# Reading an antibody interface on an anti-sigma factor antagonist

The surface this antibody covers is made of helices and adjoining loops, with glycines and hydrophobic side chains lying beside polar and positively charged ones. It belongs to an anti-sigma factor antagonist from the Terrabacteria group.

Target sequence: MEFGEQDAGTYMTLAPEGRLNLISAPPLKARVDDLVREGRTRVVVDLGAVDHIDSSGLGALVGGLKAARQAGGDLRIARAGEQVRAVLKLTNLDRILVPYRTVEEAGHDW

Starting antibody Fv: VH: QVQLVQSGAEVKKPGASVKVSCKASGYTFTSFQIHWVRQAPGQGLEWMGYIDPKSGETKYNEKFKGKATMTSDTSASTAYMELSSLRSDDTAVYYCARFLDYYDIYFAYWGQGTTVTVSS VL: DIVMTQSPSTLSASVGDRVTITCKASQSVVFLLAWYQQKPGKAPKLLISDASDLQSGVPSRFSGSGSGTEFTLTISSLQPDDFATYFCQQYLLLPWTFGQGTKLEIK

The two are predicted to dock like this:
Amino acid sequence: MEFGEQDAGTYMTLAPEGRLNLISAPPLKARVDDLVREGRTRVVVDLGAVDHIDSSGLGALVGGLKAARQAGGDLRIARAGEQVRAVLKLTNLDRILVPYRTVEEAGHDW
Amino acid sequence: QVQLVQSGAEVKKPGASVKVSCKASGYTFTSFQIHWVRQAPGQGLEWMGYIDPKSGETKYNEKFKGKATMTSDTSASTAYMELSSLRSDDTAVYYCARFLDYYDIYFAYWGQGTTVTVSS
Amino acid sequence: DIVMTQSPSTLSASVGDRVTITCKASQSVVFLLAWYQQKPGKAPKLLISDASDLQSGVPSRFSGSGSGTEFTLTISSLQPDDFATYFCQQYLLLPWTFGQGTKLEIK
């Protein structure tokens, strides 16, 4: 799965598209790990083009969050759609993966 | 030092109610949910639900909906759980618990437990 | 609800033994799994979070591994203080659920 990336200076943005599932989650997680290893420990995942997330997708986001925090940074999500927000509420993950309305709001204090 | 101190043991008759308290200290009470976990005699642990003291939001395990009511008093830094229409199978130790930190959603801090015994 | 199944239910072992306790989830919990130790009359004590992260103050003889649906807690060399009941807990989906427990007894 290919996804867009943008360097916002103080943070990196990753923008997956379509379904975040068993197939697409590993490449996203791997990219977050690479960014963290390169010293880019502040990451925003733009979910505006994601229409579906399952447990594999959640695992990639939570795993990426953990990796970023262990390196002194953070991982935040932005522009989550209705299905993604519903899943986050069912899993009680919306407390630790706060769905920001915009990418700029997610990065506002970086 | 984070502490959760619960009220003492209760002996109740069937049909009564009981209100268990959990007094928090050593941190900002409104910054963390208080969770409740039950353990029946000789059995495992069951998550019952939580209250968020900041917003008043509660969430219940469906098994305990209508049985348990969770509230808090932010001025007293105390969470409460009331059990209604008690039956003998409500006999258990009830724990309050809190997460390690804001981003760590597992139970690092536990109250000492409150034994509720329901007998005729 | 995600069912957490531990095995064995009871384990008899001697001081110095290596023991392994298994926890299986009815569906993937990724790595969102904790292990607790409980002694009689006491509240549970957190040992391991996120499947493998050892909590501060917990002896290094404790370790956790696994992901997805299958997890293990290992004690590399049992000490007298380790005879207790151990629980796994998933925290991916509400309601959060615990395994039924594994009682570790002196042989």

Binder residues are marked HC (heavy chain) or LC (light chain) and numbered sequentially along each chain. All structures and binding changes here are computed, with none measured in an experiment.

In the starting model, HC Y102 and Y103 lie against target R69, R95 and I96. LC V30 and F31 cover the helix around target G59 and G63, LC D50 and D53 form salt bridges with target K66, and CDR-L3 meets target L90 through N92. Each variant is built on the running best and compared with it, beginning with this design.

## 1. What does HC Y102W / LC F31H do?

Prediction: The pair is disfavored by the calculation.

HC Y102 rests against target R95 and hydrogen-bonds to its backbone, while LC F31 covers target V62, G63 and K66. Tryptophan lacks tyrosine's hydroxyl, and histidine is more polar than phenylalanine. Either could matter, but the variant has no reliable pose and the effects cannot be separated.

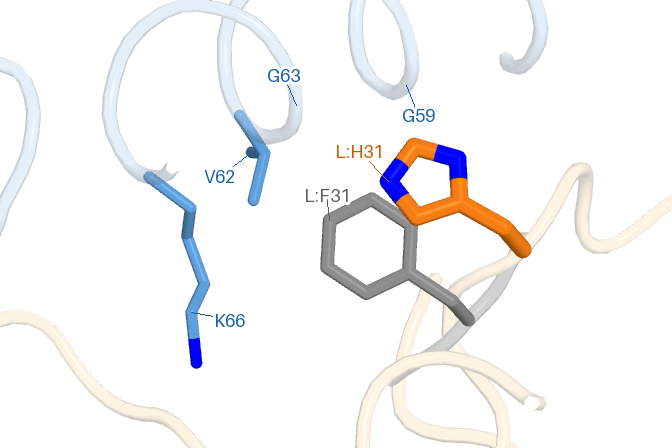
LC F31H beside target G59, V62, G63 and K66, with the old side chain gray, the new one orange and target residues blue. Each close-up shows one of several predicted models, with close polar atoms joined by dashes; the description keeps to bonds found in a majority of the models.

## 2. How does HC Q33E fare?

Prediction: Predicted binding is reduced.

HC Q33, in CDR-H1, only grazes target N92 and R95. An acid near arginine looks attractive, yet the binder cannot be placed with confidence. Glutamate may miss the amide's hydrogen-bond donor, or pay too much to shed its water.

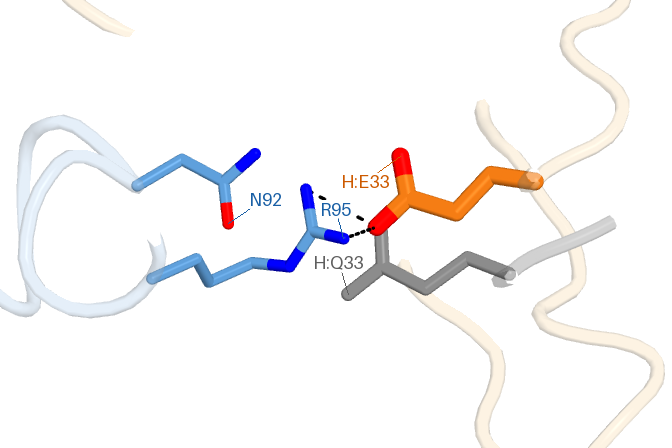
HC Q33E near target N92 and R95.

## 3. What follows from LC L92V/L94E?

Prediction: The combination is computed to be unfavorable.

In CDR-L3, LC L92 brushes target S55, L58, T91 and L93. LC L94 lies against target N92 and shares a backbone hydrogen bond with target L90. The new contacts are uncertain, but shortening one leucine and replacing the other with an acid plausibly erodes nonpolar packing.

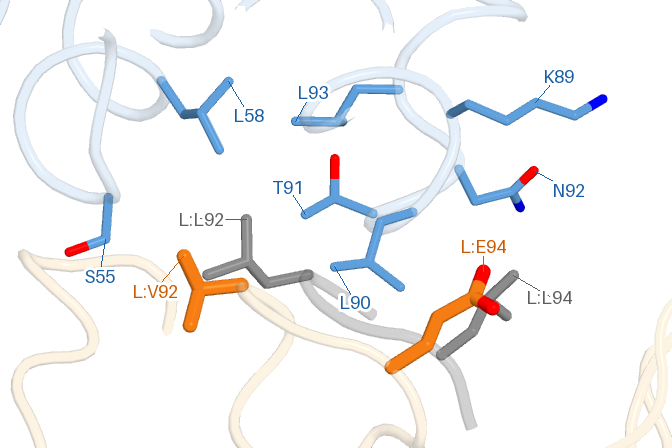
LC L92V/L94E with target S55, L58 and K89 through L93.

## 4. What is the effect of LC V30K?

Prediction: The predicted effect is negative.

LC V30, in CDR-L1, sits against target G59, where the absence of a side chain exposes the helix backbone. A long, charged lysine may be hard to accommodate there, though no dependable structure emerges to show it.

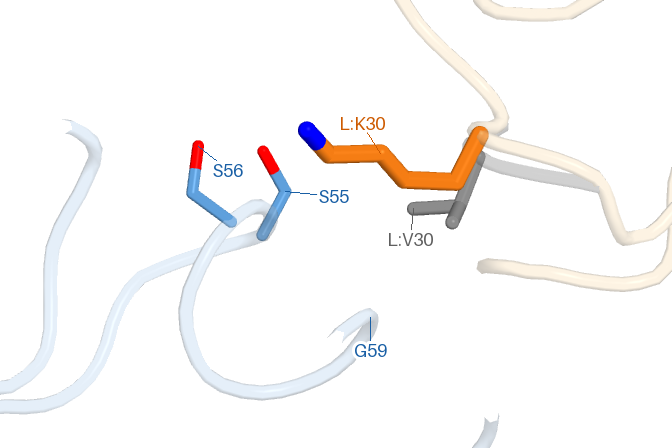
LC V30K laid onto the earlier design's pose, near target S55, S56 and G59.

## 5. What happens with HC Y102P?

Prediction: The calculation disfavors it.

Proline removes the CDR-H3 ring that lies along target R95, and it cannot donate a hydrogen bond to that residue's backbone. It may also distort the loop. How this variant would sit is unresolved.

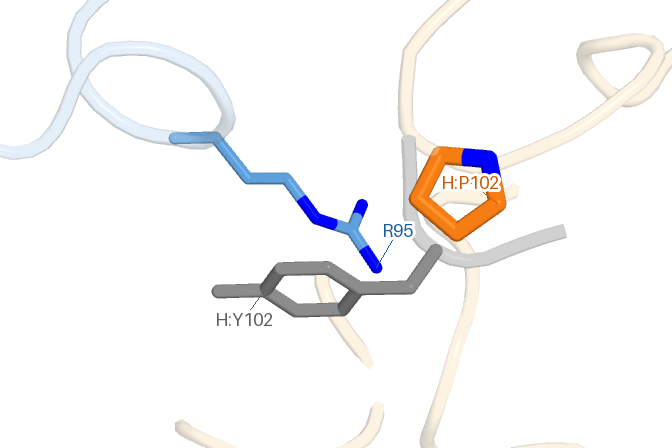
HC Y102P beside target R95.

## 6. How does HC Y103I compare?

Prediction: It reduces predicted binding.

HC Y103 contacts target R69 and I96 and hydrogen-bonds to the arginine. Isoleucine stays hydrophobic but probably lacks the reach and flat face to span them. The model offers no trustworthy replacement contacts.

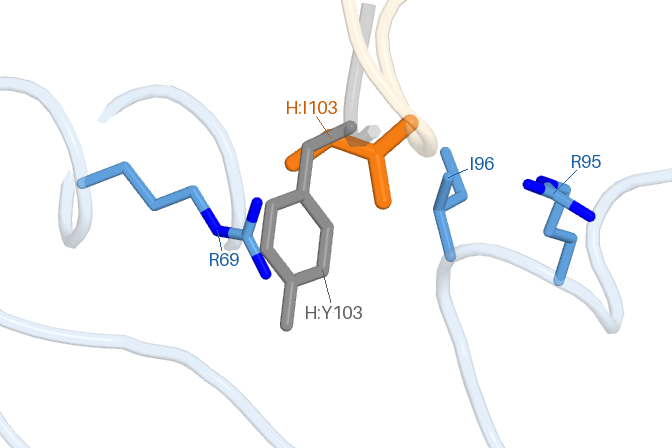
HC Y103I laid onto the earlier design's pose, near target R69, R95 and I96.

## 7. What about HC Q33E / LC V30A?

Prediction: Together they are computed to be unfavorable.

Glutamate again replaces the amide near target N92 and R95, while alanine trims the side chain on target G59. The binding geometry is uncertain. Since HC Q33E is disfavored alone, this says little about the alanine.

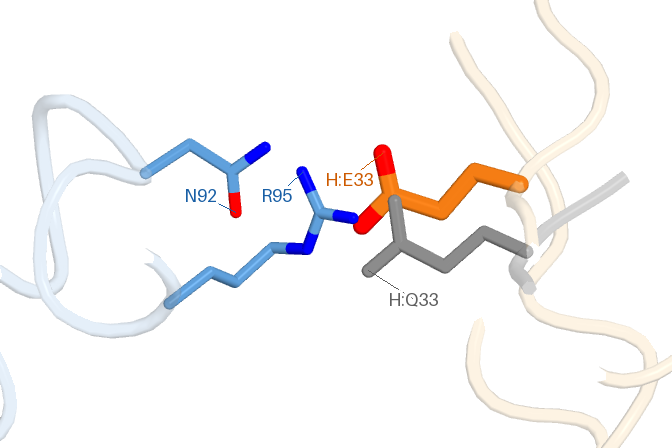
The HC Q33E mutation with target N92 and R95.

## 8. What does LC L32N/Y91M change?

Prediction: The pair has a negative predicted effect.

LC L32 lightly touches target V62, and LC Y91 has no persistent target contact. Adding polarity at the first or removing the ring at the second might unsettle the light-chain loops, but without a credible pose the contacts cannot explain the result. The starting design remains the running best.

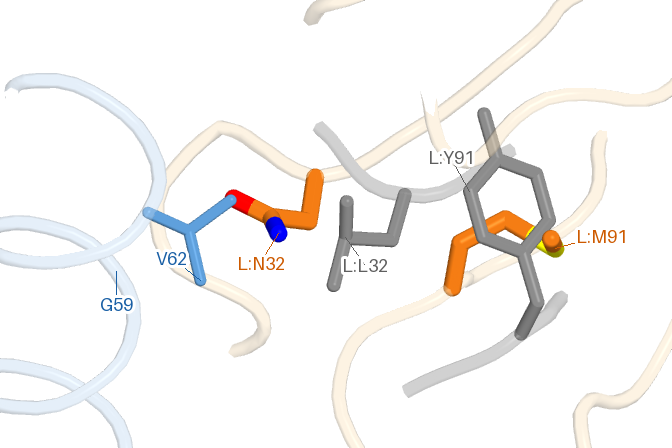
LC L32N/Y91M near target G59 and V62.

## 9. Where does LC L93M lead?

Prediction: Predicted binding is improved.

Methionine lies against target T91, as leucine does. Elsewhere, HC Q33 gains a hydrogen bond to target N92, and HC Y102 gains contact with target I96. The flexible, unbranched side chain in CDR-L3 may let the interface settle more closely. This variant becomes the running best.

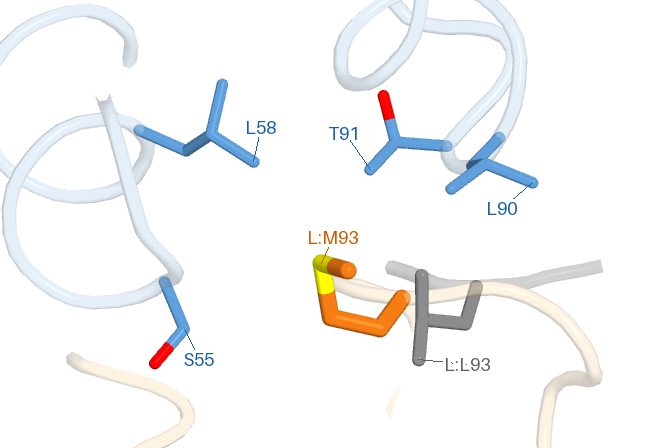
LC L93M among target S55, L58, L90 and T91.

## 10. What does LC L94V do?

Prediction: This mutation is disfavored by the calculation.

In the running best, LC L94 spreads across target L90, T91 and N92. Valine is shorter and branches next to the backbone, so it may not cover the same stretch. Its own placement is unreliable, and leucine stays.

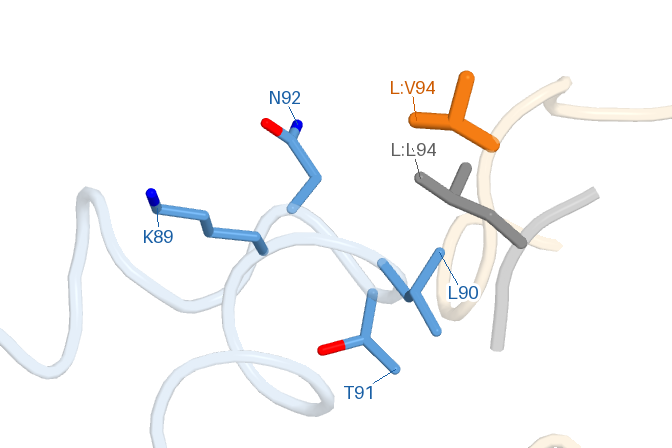
LC L94V alongside target K89 through N92.

## 11. How does LC S28L fare?

Prediction: The predicted effect is negative.

LC S28 hydrogen-bonds to target S55 through its own backbone. Leucine could in principle keep that bond, so its bulk may instead be crowding or shifting CDR-L1. The modelled complex is too uncertain to tell.

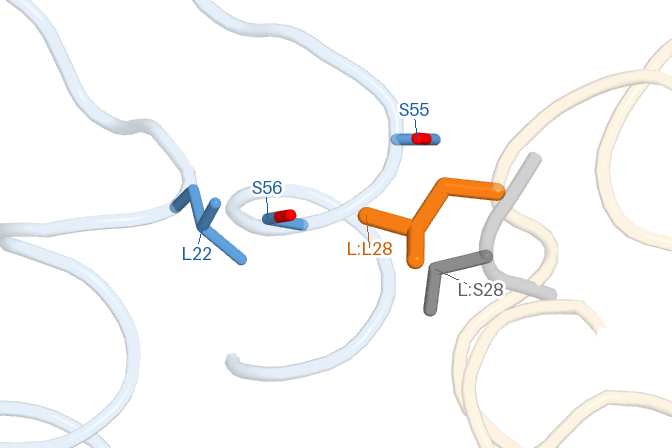
LC S28L near target L22, S55 and S56.

## 12. What comes of HC F99W?

Prediction: Predicted binding is essentially unchanged.

HC F99, in CDR-H3, skims target N92. The larger tryptophan reaches target R95, but HC K59 loses its hydrogen bond to the backbone of target K89. Gain and loss may cancel, and the mutation is not carried forward.

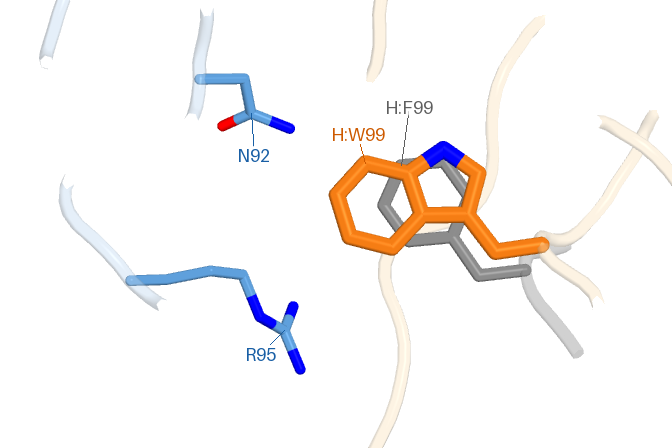
HC F99W with target N92 and R95.

## 13. What happens with LC W96Y?

Prediction: The calculation strongly favors it.

In the running best, LC W96 makes only glancing contact with target T91 and N92. Tyrosine hydrogen-bonds to that asparagine, suggesting that a slimmer ring with a polar tip suits this spot in CDR-L3. The gain comes even though HC Y103 loses its hydrogen bond to target R69 and LC D50 loses its packing against target K66. LC W96Y joins the running best.

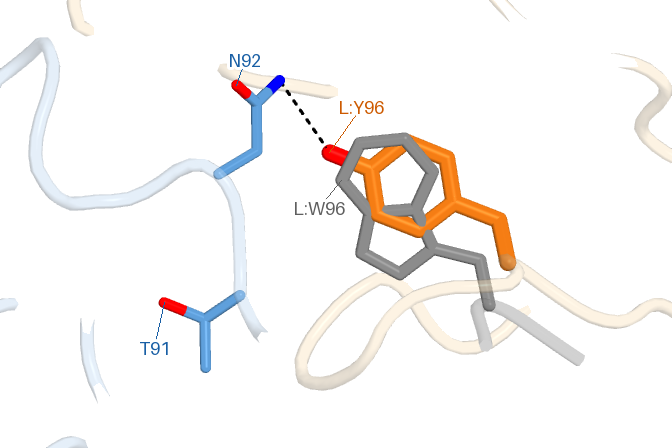
LC W96Y beside target T91 and N92.

## 14. What about HC S55D / LC V30A?

Prediction: The pair is computed to be favorable.

HC position 55, in CDR-H2, has no lasting target contact as either serine or aspartate. LC A30 touches target G59 more lightly than valine, and the LC S28 backbone regains a hydrogen bond to target S55. Alanine may let the loop approach, or aspartate may complement the target's basic residues from a distance. Neither is tested alone, and both enter the running best.

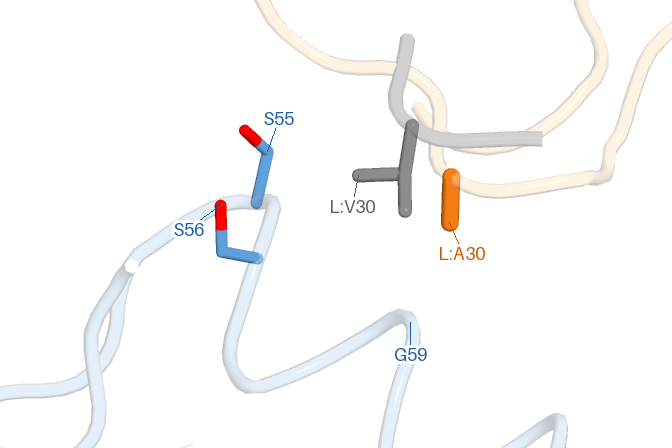
LC V30A near target S55, S56 and G59.

## 15. What is the effect of LC L92H?

Prediction: Predicted binding is sharply reduced.

LC L92 now nestles against target S55 and L58. Histidine's rigid, polar ring is probably a poor substitute in a leucine-to-leucine contact, and the calculation finds no convincing arrangement for the complex.

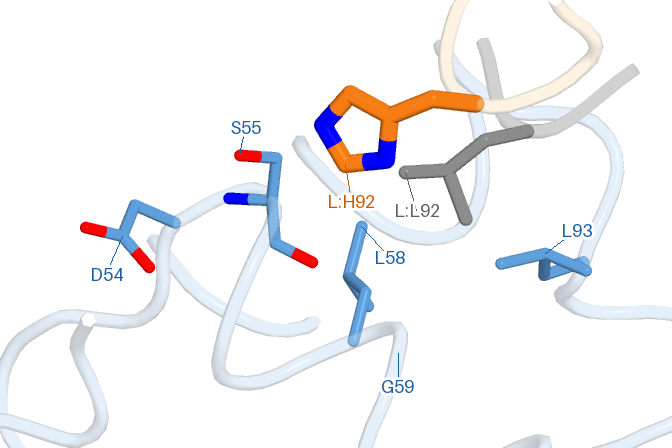
LC L92H among target D54, S55, L58, G59 and L93.

## 16. How does LC F31V compare?

Prediction: It is computed to be highly unfavorable.

LC F31 covers target V62 and G63, whereas valine holds no stable contact. LC D50 gains packing against target K66, but LC D53 loses its salt bridge there. Target L90 also loses its contact with LC M93 and its backbone hydrogen bond with LC L94. The ring appears to help seat the whole light chain.

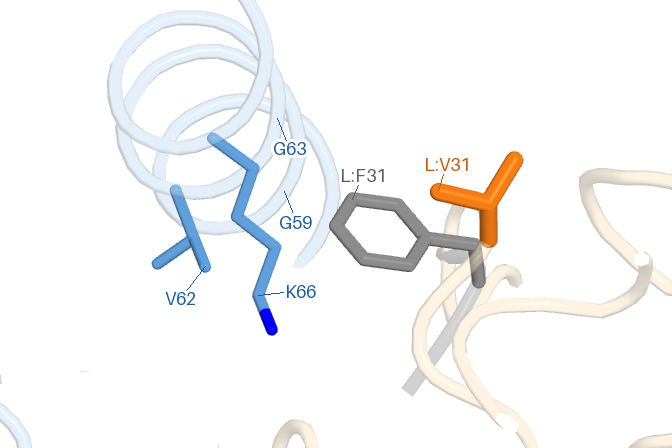
LC F31V facing target G59, V62, G63 and K66.

## 17. What does HC Q33W do?

Prediction: The predicted effect is strongly negative.

HC Q33 hydrogen-bonds to target N92 in the running best. Tryptophan trades that bond for packing against target N92 and R95. Together with the glutamate result, this suggests a preference for a modestly sized, neutral hydrogen-bonding group.

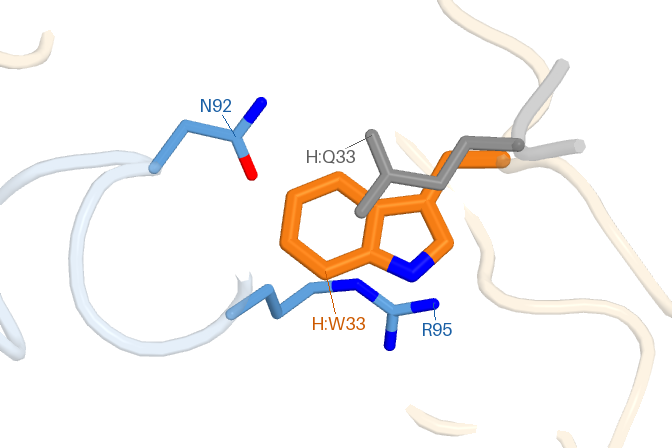
HC Q33W beside target N92 and R95.

## 18. What follows from HC Y103W?

Prediction: The mutation leaves predicted binding about the same.

Tyrosine and tryptophan both lie against target L65, R69 and I96. With isoleucine disfavored earlier, a broad aromatic face seems to be what counts. The running best keeps tyrosine.

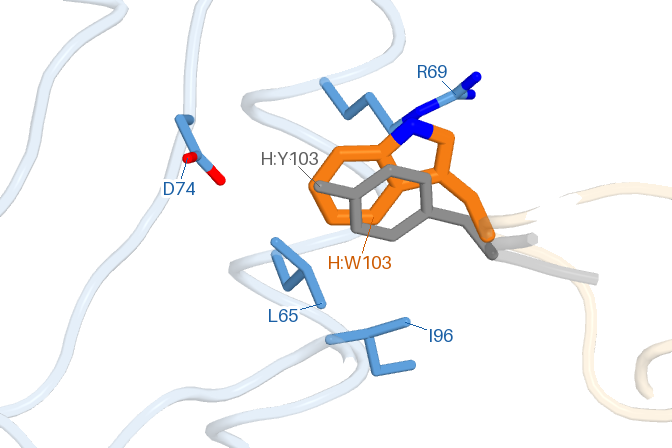
HC Y103W with target L65, R69, D74 and I96.

## What this target wants from a binder

The best design overall is variant 14, carrying HC S55D and LC V30A/L93M/W96Y. Its predicted binding is greatly improved over the start, and its interface is modelled with confidence.

Final sequence: VH: QVQLVQSGAEVKKPGASVKVSCKASGYTFTSFQIHWVRQAPGQGLEWMGYIDPKDGETKYNEKFKGKATMTSDTSASTAYMELSSLRSDDTAVYYCARFLDYYDIYFAYWGQGTTVTVSS VL: DIVMTQSPSTLSASVGDRVTITCKASQSVAFLLAWYQQKPGKAPKLLISDASDLQSGVPSRFSGSGSGTEFTLTISSLQPDDFATYFCQQYLMLPYTFGQGTKLEIK

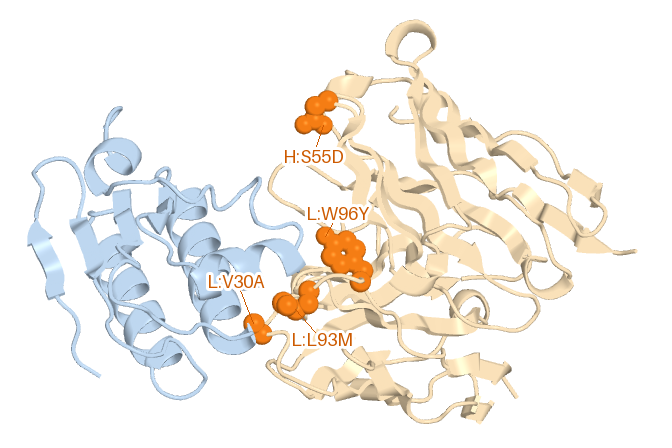
The final complex, with the target pale blue, the binder pale orange and side chains that differ from the start as orange spheres.

Along the helix from target S55 to G63, the predictions favor nonpolar cover: an aromatic ring at LC 31 and leucine at LC 92, with LC L32 alongside. Small residues suit LC 28 and 30, although alanine at LC 30 is favored only in company with HC S55D. Over target L90 and T91, the preference is for methionine at LC 93 and leucine at LC 94.

Around target N92, the calculation favors neutral hydrogen-bond partners, supplied by HC Q33, HC Y50 and LC Y96. It also prefers aromatics in CDR-H3, with tyrosine at HC 102 against target R95 and I96, and tyrosine or tryptophan at HC 103. In the final model, HC D52 and E57 pair with target R95, and LC D50 and D53 with target K66, though no variant tests those acids.

The predictions argue most strongly against valine at LC 31, histidine at LC 92 and tryptophan at HC 33. They also discourage glutamate at HC 33, lysine at LC 30, leucine at LC 28, shortening LC L94, and removing the ring at HC 102 or 103.